Target, a helix-turn-helix domain-containing protein from the Terrabacteria group: MSTTMNPEKRRAELAHFLRNRRSRLAPTQVGLPEAGRRRTPGLRREEVATLANVSVTWYTWLEQGRDIKVSVPVLEGIGRCIIVP

Starting design, a 74-residue minibinder: SPTQEDIIRLADRIVRELERRGEPVTLKAIVRRLMRALEEEDPDNLMIPFAAIVALLRYRKRRAREQGLPPGEQ

Modelled complex:
Amino acid sequence: MSTTMNPEKRRAELAHFLRNRRSRLAPTQVGLPEAGRRRTPGLRREEVATLANVSVTWYTWLEQGRDIKVSVPVLEGIGRCIIVP
Amino acid sequence: SPTQEDIIRLADRIVRELERRGEPVTLKAIVRRLMRALEEEDPDNLMIPFAAIVALLRYRKRRAREQGLPPGEQ
Repeated sequence: MSTTMNPEKRRAELAHFLRNRRSRLAPTQVGLPEAGRRRTPGLRREEVATLANVSVTWYTWLEQGRDIKVSVPVLEGIGRCIIVP
Repeated sequence: SPTQEDIIRLADRIVRELERRGEPVTLKAIVRRLMRALEEEDPDNLMIPFAAIVALLRYRKRRAREQGLPPGEQ
């Protein structure tokens, strides 16, 4: 038995990566208008969830590193929206 | 994190190797090679499929740009 992967650590790595990337994107970079001009801290979680066609609750859990089910189509949607827009 | 960036860079290298060899660039192929290279046995390591997806999306975007690049831009 290998010494080992901490499941929460695996989830935390993607969670942290996504949070950091989201915080660096302006809404206009992903085709969103933004009244009131929010230049920091990037996109809101609800905006990513809308662009990726997932619920805000589910996306928030992903960014918290929770042990939720994640499908390829969902990961592809997220990647398309905030990594390769 | 350096680990996250390393996995994404490796996925991009795997894509280029598949291209060089004339093999299909598919999600399954990238994931399989990532797991082998990293000696990863746990399919629940989400960074692996995510990095493979990012690499695949970059590949598709690059290929589309190469096919659609206007001649007059240069």

The site combines a hydrophobic patch, including target Leu14, Phe17, Leu18, Leu75 and Ile83, with charged target residues Arg10, Glu13, Glu76 and Arg80. The binder meets it mainly through helix 3. Every structure and outcome here is computed, and none rests on a binding measurement. Mutations are always in the binder, and each variant is compared with the baseline, the best design so far.

Problem: A variant changes glutamate 41 to aspartate, proline 49 to glutamate and leucine 57 to glutamine. Loop residue Glu41 has no stable contact; in helix 3, Pro49 touches target Leu75, and Leu57 touches target Gly79, Arg80 and Val84. In which direction, if any, does binding move?

Solution: Downward: predicted binding deteriorates. Glu49 still meets target Leu75, while Gln57 trades leucine's contacts for target Glu76, hydrogen bonding to its backbone. Lost hydrophobic packing may be the cost, but this variant cannot separate the mutations.

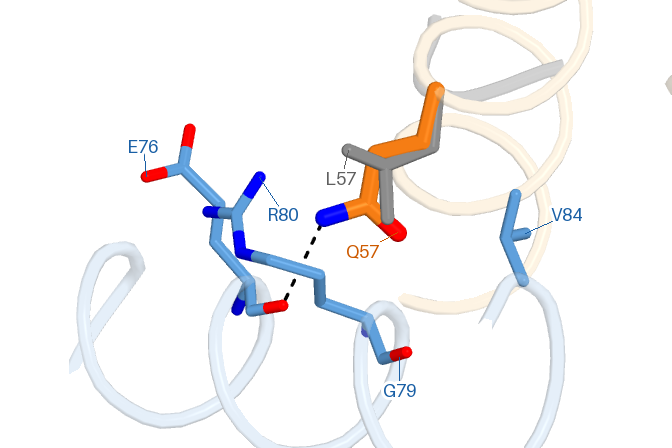
Leucine 57 to glutamine, with the old side chain gray, the new one orange, and target Glu76, Gly79, Arg80 and Val84 blue. In every panel, a dashed line is a polar contact in that particular model; only those that persist from model to model count as bonds in the text.

Problem: Does proline 49 to glutamate alone, beside target Leu75, lose or gain affinity?

Solution: Neither gain nor loss is predicted. Glu49 only grazes target Val72 and Leu75, and binder Phe50 adds a contact with target Ile78. Proline's packing appears dispensable.

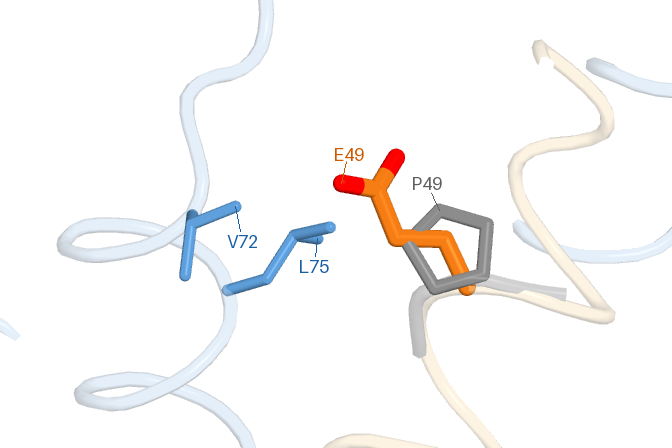
Proline 49 to glutamate, with target Val72 and Leu75.

Problem: Binder Ile8, in helix 1, touches target Phe17. In helix 3, Phe50 sits among target Leu14, Phe17, Leu18, Leu75, Gly79 and Ile83, and Ile53 meets target Leu75 and Glu76. Is changing isoleucine 8 to valine, phenylalanine 50 to tryptophan and isoleucine 53 to valine likely to strengthen binding?

Solution: No, it is predicted to weaken it. Trp50 and Val53 keep the old partners, and Trp50 adds target Ile78, but Val8 loses its contact. Binder Gln4 and Lys61 also lose their hydrogen bonds to the target backbone. Shorter valines may pack less well, or the larger ring may disturb the fit.

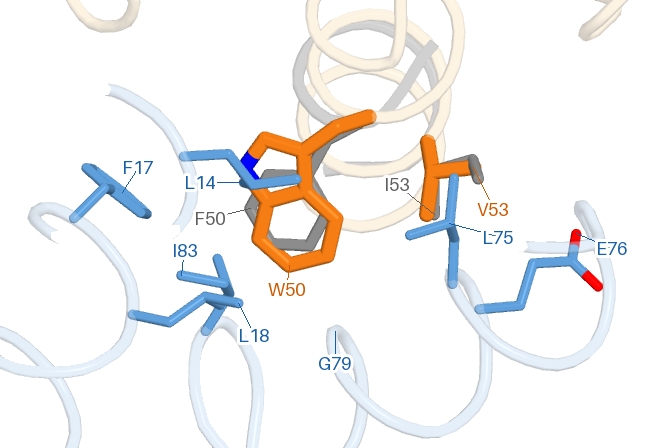
Phenylalanine 50 to tryptophan and isoleucine 53 to valine, with target Leu14, Phe17, Leu18, Leu75, Glu76, Gly79 and Ile83.

Problem: Should we worry about glutamate 41 to aspartate alone, at a loop position with no regular target partner?

Solution: No, it seems to leave predicted binding alone. Asp41 merely brushes target Thr3. Since this mutation and proline 49 to glutamate are each neutral, suspicion in the first variant falls on Gln57.

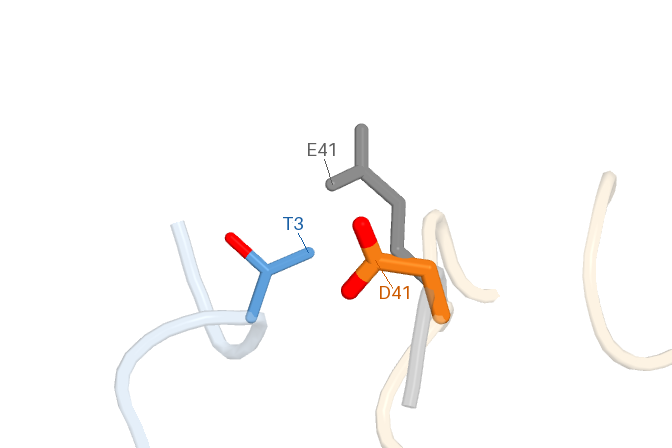
Glutamate 41 to aspartate, with target Thr3.

Problem: Val54, in binder helix 3, rests against target Ile83. Is valine 54 to glutamate expected to keep, gain or lose binding?

Solution: It is expected to lose a great deal. Glu54 keeps that contact and forms a salt bridge with target Arg21, but binder Met47 and Phe50 lose target Leu14, and Phe50 also loses target Leu75. The new charge pair apparently cannot repay the disturbed hydrophobic packing.

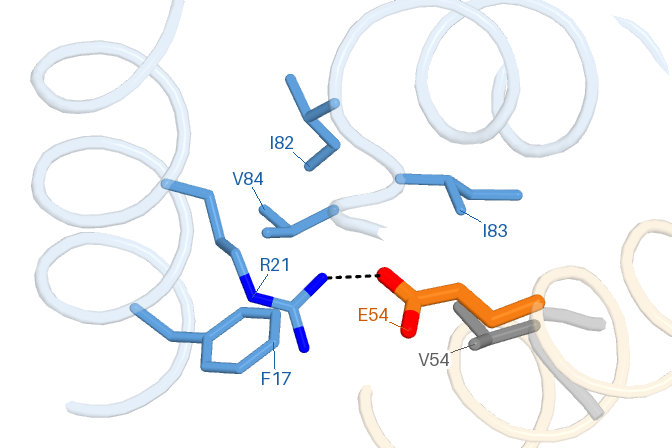
Valine 54 to glutamate, with target Phe17, Arg21, Ile82, Ile83 and Val84.

Problem: Gln4, in binder helix 1, touches target Glu13 and Phe17 and hydrogen bonds to the Glu13 backbone. What would you expect glutamine 4 to lysine to do to binding?

Solution: Weaken it greatly, by the prediction. Lys4 retains only target Phe17. A positive charge near a glutamate looks attractive, but no salt bridge appears, and the amide's hydrogen bond is probably worth more.

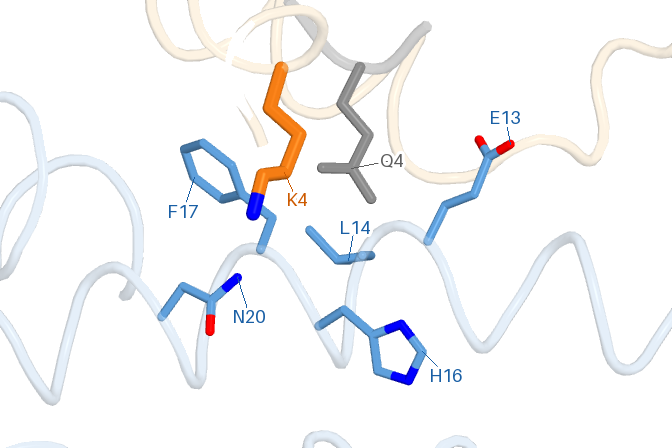
Glutamine 4 to lysine, with target Glu13, Leu14, His16, Phe17 and Asn20.

Problem: A helix 3 variant changes phenylalanine 50 to tyrosine, isoleucine 53 to valine and arginine 60 to valine. Phe50 and Ile53 cover the hydrophobic patch, while Arg60 forms a salt bridge with target Glu76 and lies near target Arg80. Which way does binding move, if at all?

Solution: Predicted binding falls steeply, and the binder cannot be placed reliably. A buried hydroxyl, reduced packing or the missing salt bridge could each contribute.

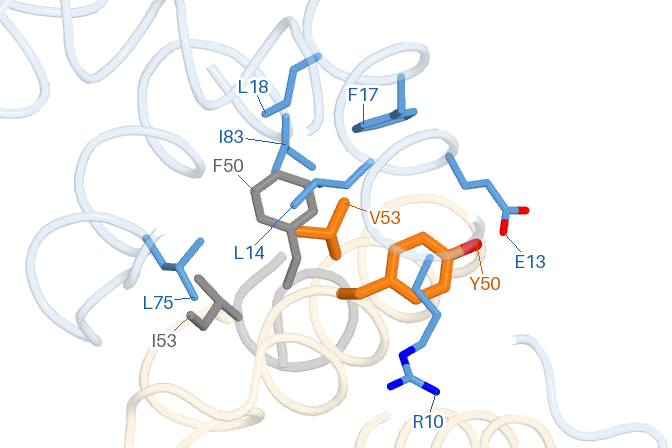
Phenylalanine 50 to tyrosine and isoleucine 53 to valine, with target Arg10, Glu13, Leu14, Phe17, Leu18, Leu75 and Ile83.

Problem: Leu27, in binder helix 2, leans on target Val72. Does leucine 27 to isoleucine lose or gain affinity?

Solution: Neither: computed affinity is about the same. Ile27 scarcely reaches target Val72, and target Arg10 exchanges a contact with binder Asn45 for a salt bridge with binder Asp44. Binder Pro49 loses target Leu75. These changes may be minor or may cancel.

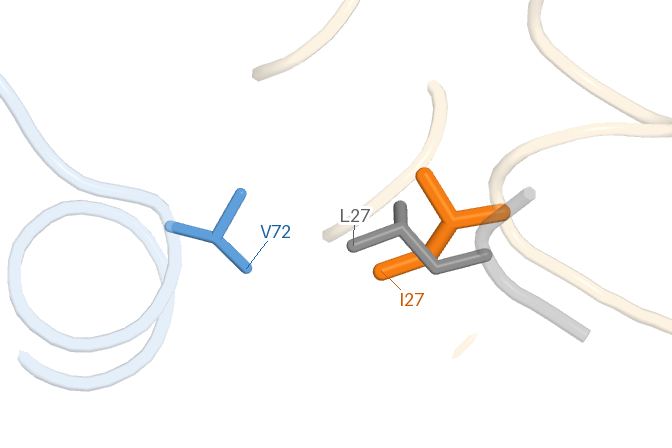
Leucine 27 to isoleucine, with target Val72.

Problem: Binder Leu57 lies against target Gly79, Arg80 and Val84. Is leucine 57 to phenylalanine likely to strengthen binding?

Solution: No, modelled binding is much weaker. Phe57 keeps only target Arg80, binder Arg60 loses its salt bridge to target Glu76, and binder Leu27 leaves target Val72. The rigid ring probably fits poorly, so hydrophobicity alone seems insufficient here.

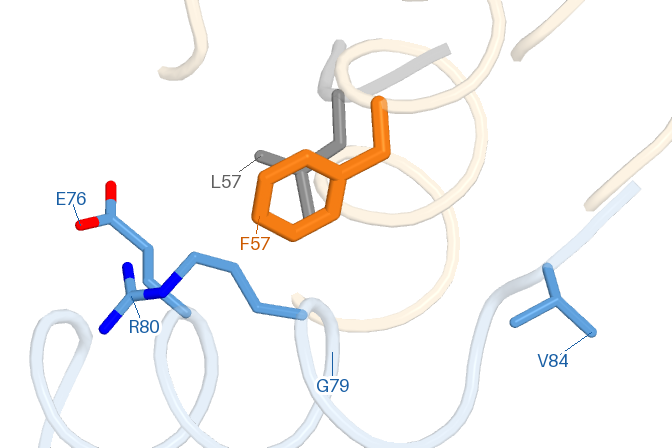
Leucine 57 to phenylalanine, with target Glu76, Gly79, Arg80 and Val84.

Problem: A variant changes valine 15 to alanine, glutamate 40 to valine and leucine 46 to aspartate. Val15 in helix 1 and Glu40 in a loop lack stable contacts, while Leu46, at the start of helix 3, touches target Leu14 and Val70. Should we fear for binding?

Solution: No, binding is predicted to improve, and all three mutations enter the baseline. Asp46 touches target Arg10 and Arg11 and forms a salt bridge with Arg10, which loses its bridge to binder Asp42. Val40 grazes that arginine, binder Met47 now rests against it, and Ala15 has no lasting contact. An acid plausibly suits this basic edge, though no mutation is isolated.

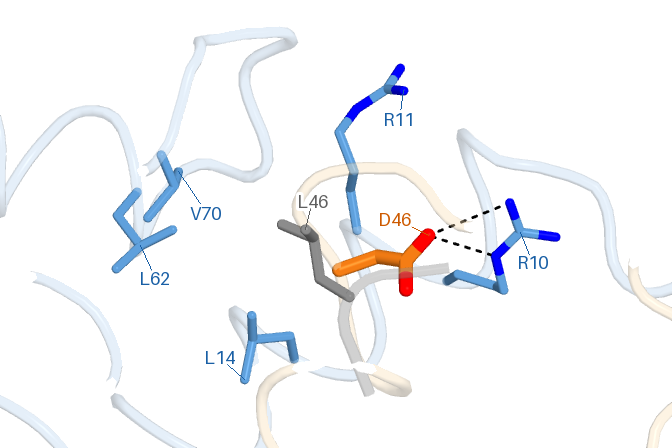
Leucine 46 to aspartate, with target Arg10, Arg11, Leu14, Leu62 and Val70.

Problem: In this baseline, Glu5 of helix 1 touches target Phe17, Ile53 meets target Leu75 and Glu76, and Arg60 pairs with that glutamate. With glutamate 5 to leucine, isoleucine 53 to lysine and arginine 60 to glutamate, is binding kept, gained or lost?

Solution: A large loss is expected, with no trustworthy arrangement of the complex. Glu60 may repel target Glu76, and Lys53 would bring charge to a hydrophobic contact, but the individual effects are unknown.

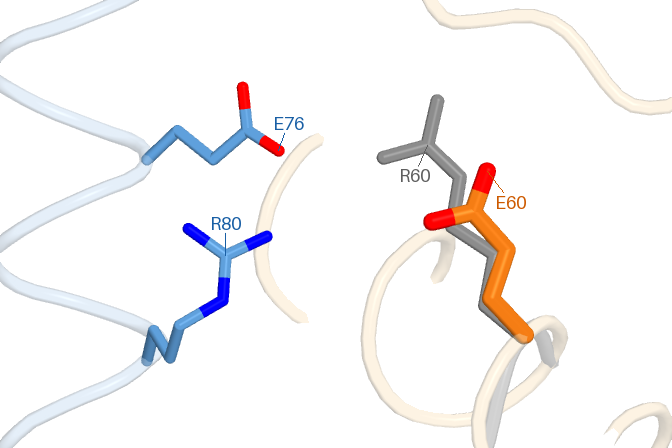
Arginine 60 to glutamate, overlaid on the baseline pose, with target Glu76 and Arg80.

Problem: Binder Glu5 touches target Phe17, Leu27 meets target Val72, and loop residue Glu39 skims target Thr4. What might glutamate 5 to tyrosine, leucine 27 to isoleucine and glutamate 39 to threonine do to binding together?

Solution: They are predicted to weaken it sharply. Ile27 and Thr39 keep the old contacts, but Tyr5 finds no steady partner. The binder shifts, and its Met47, Phe50 and Leu57 lose target Arg10, Ile78 and Glu76 respectively. Ile27 is neutral in the starting design, so the other mutations are likelier causes.

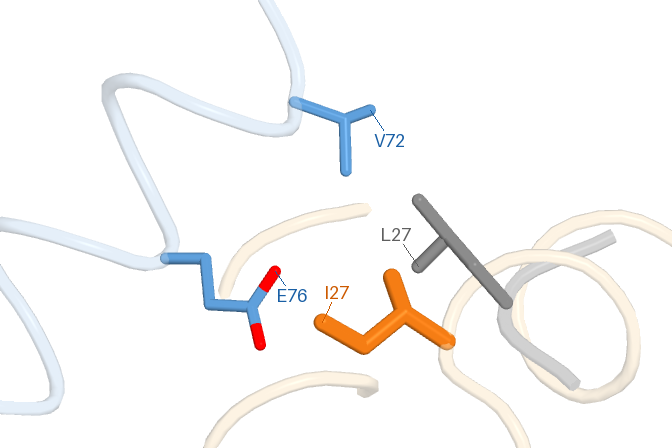
Leucine 27 to isoleucine, with target Val72 and Glu76.

Problem: Binder Leu57 now contacts target Glu76, Gly79, Arg80 and Val84. For leucine 57 to glutamine alone, what is the direction of any change in binding?

Solution: Steeply downward in the prediction, with no dependable placement on the target. Together with the phenylalanine result, this suggests that the position needs both leucine's shape and its nonpolar surface.

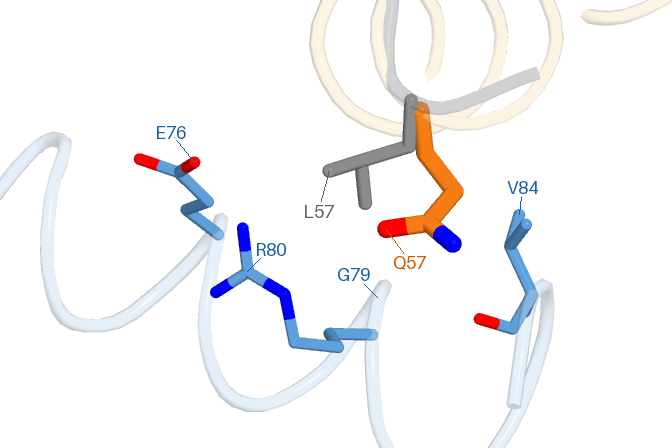
Leucine 57 to glutamine, overlaid on the baseline pose, with target Glu76, Gly79, Arg80 and Val84.

Problem: Binder Glu5 and Ile8 both touch target Phe17, and Leu57 meets target Glu76, Gly79, Arg80 and Val84. Does combining glutamate 5 to aspartate, isoleucine 8 to phenylalanine and leucine 57 to phenylalanine lose or gain affinity?

Solution: It loses much of its predicted affinity, and the binder's position becomes uncertain. Phe57 is harmful alone in the starting design and may be enough to explain this, though the helix 1 mutations could contribute.

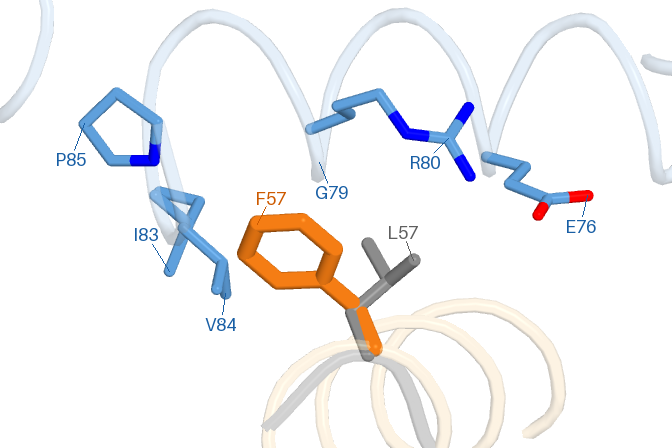
Leucine 57 to phenylalanine, overlaid on the baseline pose, with target Glu76, Gly79, Arg80, Ile83, Val84 and Pro85.

Problem: Ala29, in binder helix 2, makes no sustained target contact. Is alanine 29 to serine likely to strengthen binding?

Solution: No, computed binding is far weaker, and no reliable complex emerges. The contacts do not explain this. Serine favors helices less than alanine does, so it may unsettle the binder's own fold.

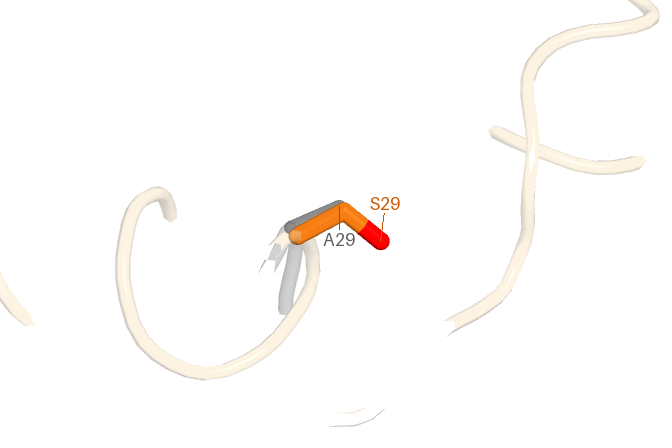
Alanine 29 to serine, overlaid on the baseline pose, with no target residue close enough to draw.

Problem: Ile7, in binder helix 1, has no consistent target partner. Should we worry that isoleucine 7 to leucine might wreck binding?

Solution: No, it is predicted to enhance it, and the mutation is kept. Leu7 has no consistent partner either, but binder Arg60 no longer sits close to the like charge of target Arg80. Subtle repacking within the binder may ease that repulsion, although the contacts offer no direct explanation.

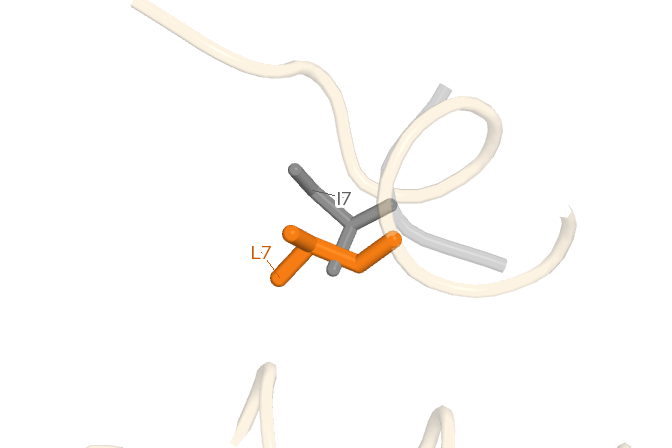
Isoleucine 7 to leucine, with no target residue close enough to draw.

The best design overall: SPTQEDLIRLADRIARELERRGEPVTLKAIVRRLMRALEVEDPDNDMIPFAAIVALLRYRKRRAREQGLPPGEQ

It carries isoleucine 7 to leucine, valine 15 to alanine, glutamate 40 to valine and leucine 46 to aspartate. It is predicted to bind better than the start, with a confidently modelled interface. In this model Asp46 touches target Val70 and lacks the salt bridge to target Arg10, so that bridge is an uncertain explanation for the earlier gain.

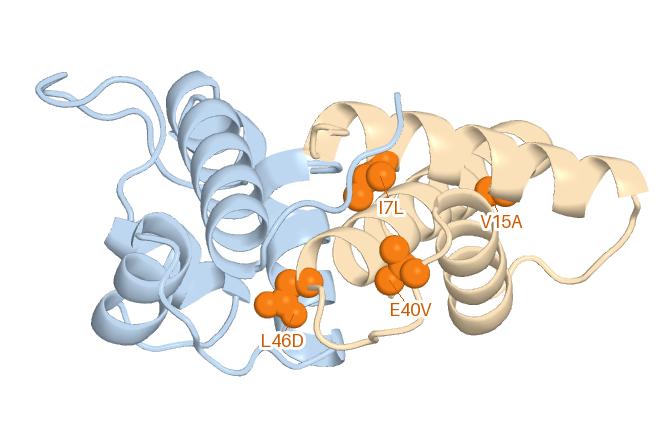
The final complex, with the target pale blue, the binder pale orange and side chains that differ from the start as orange spheres.

For this target, the predictions favor a hydrophobic face on binder helix 3: phenylalanine at 50 in the central patch, isoleucine at 53, valine at 54 and leucine at 57. Around it, they favor glutamine at 4 beside target Glu13, and the best design retains Ile8 against target Phe17, Arg60 paired with target Glu76, and Lys61 hydrogen bonded to the backbone of target Pro85. Aspartate at 46 is favored in combination with Ala15 and Val40, while binder positions 27, 41 and 49 tolerate the single mutations tried.

The predictions argue against glutamate at 54, lysine at 4, and glutamine or phenylalanine at 57. Replacements at 5, 8, 50, 53 and 60 also fare poorly, though only combinations test them. Binder positions without target contacts deserve care too, with leucine preferred over isoleucine at 7 and alanine over serine at 29.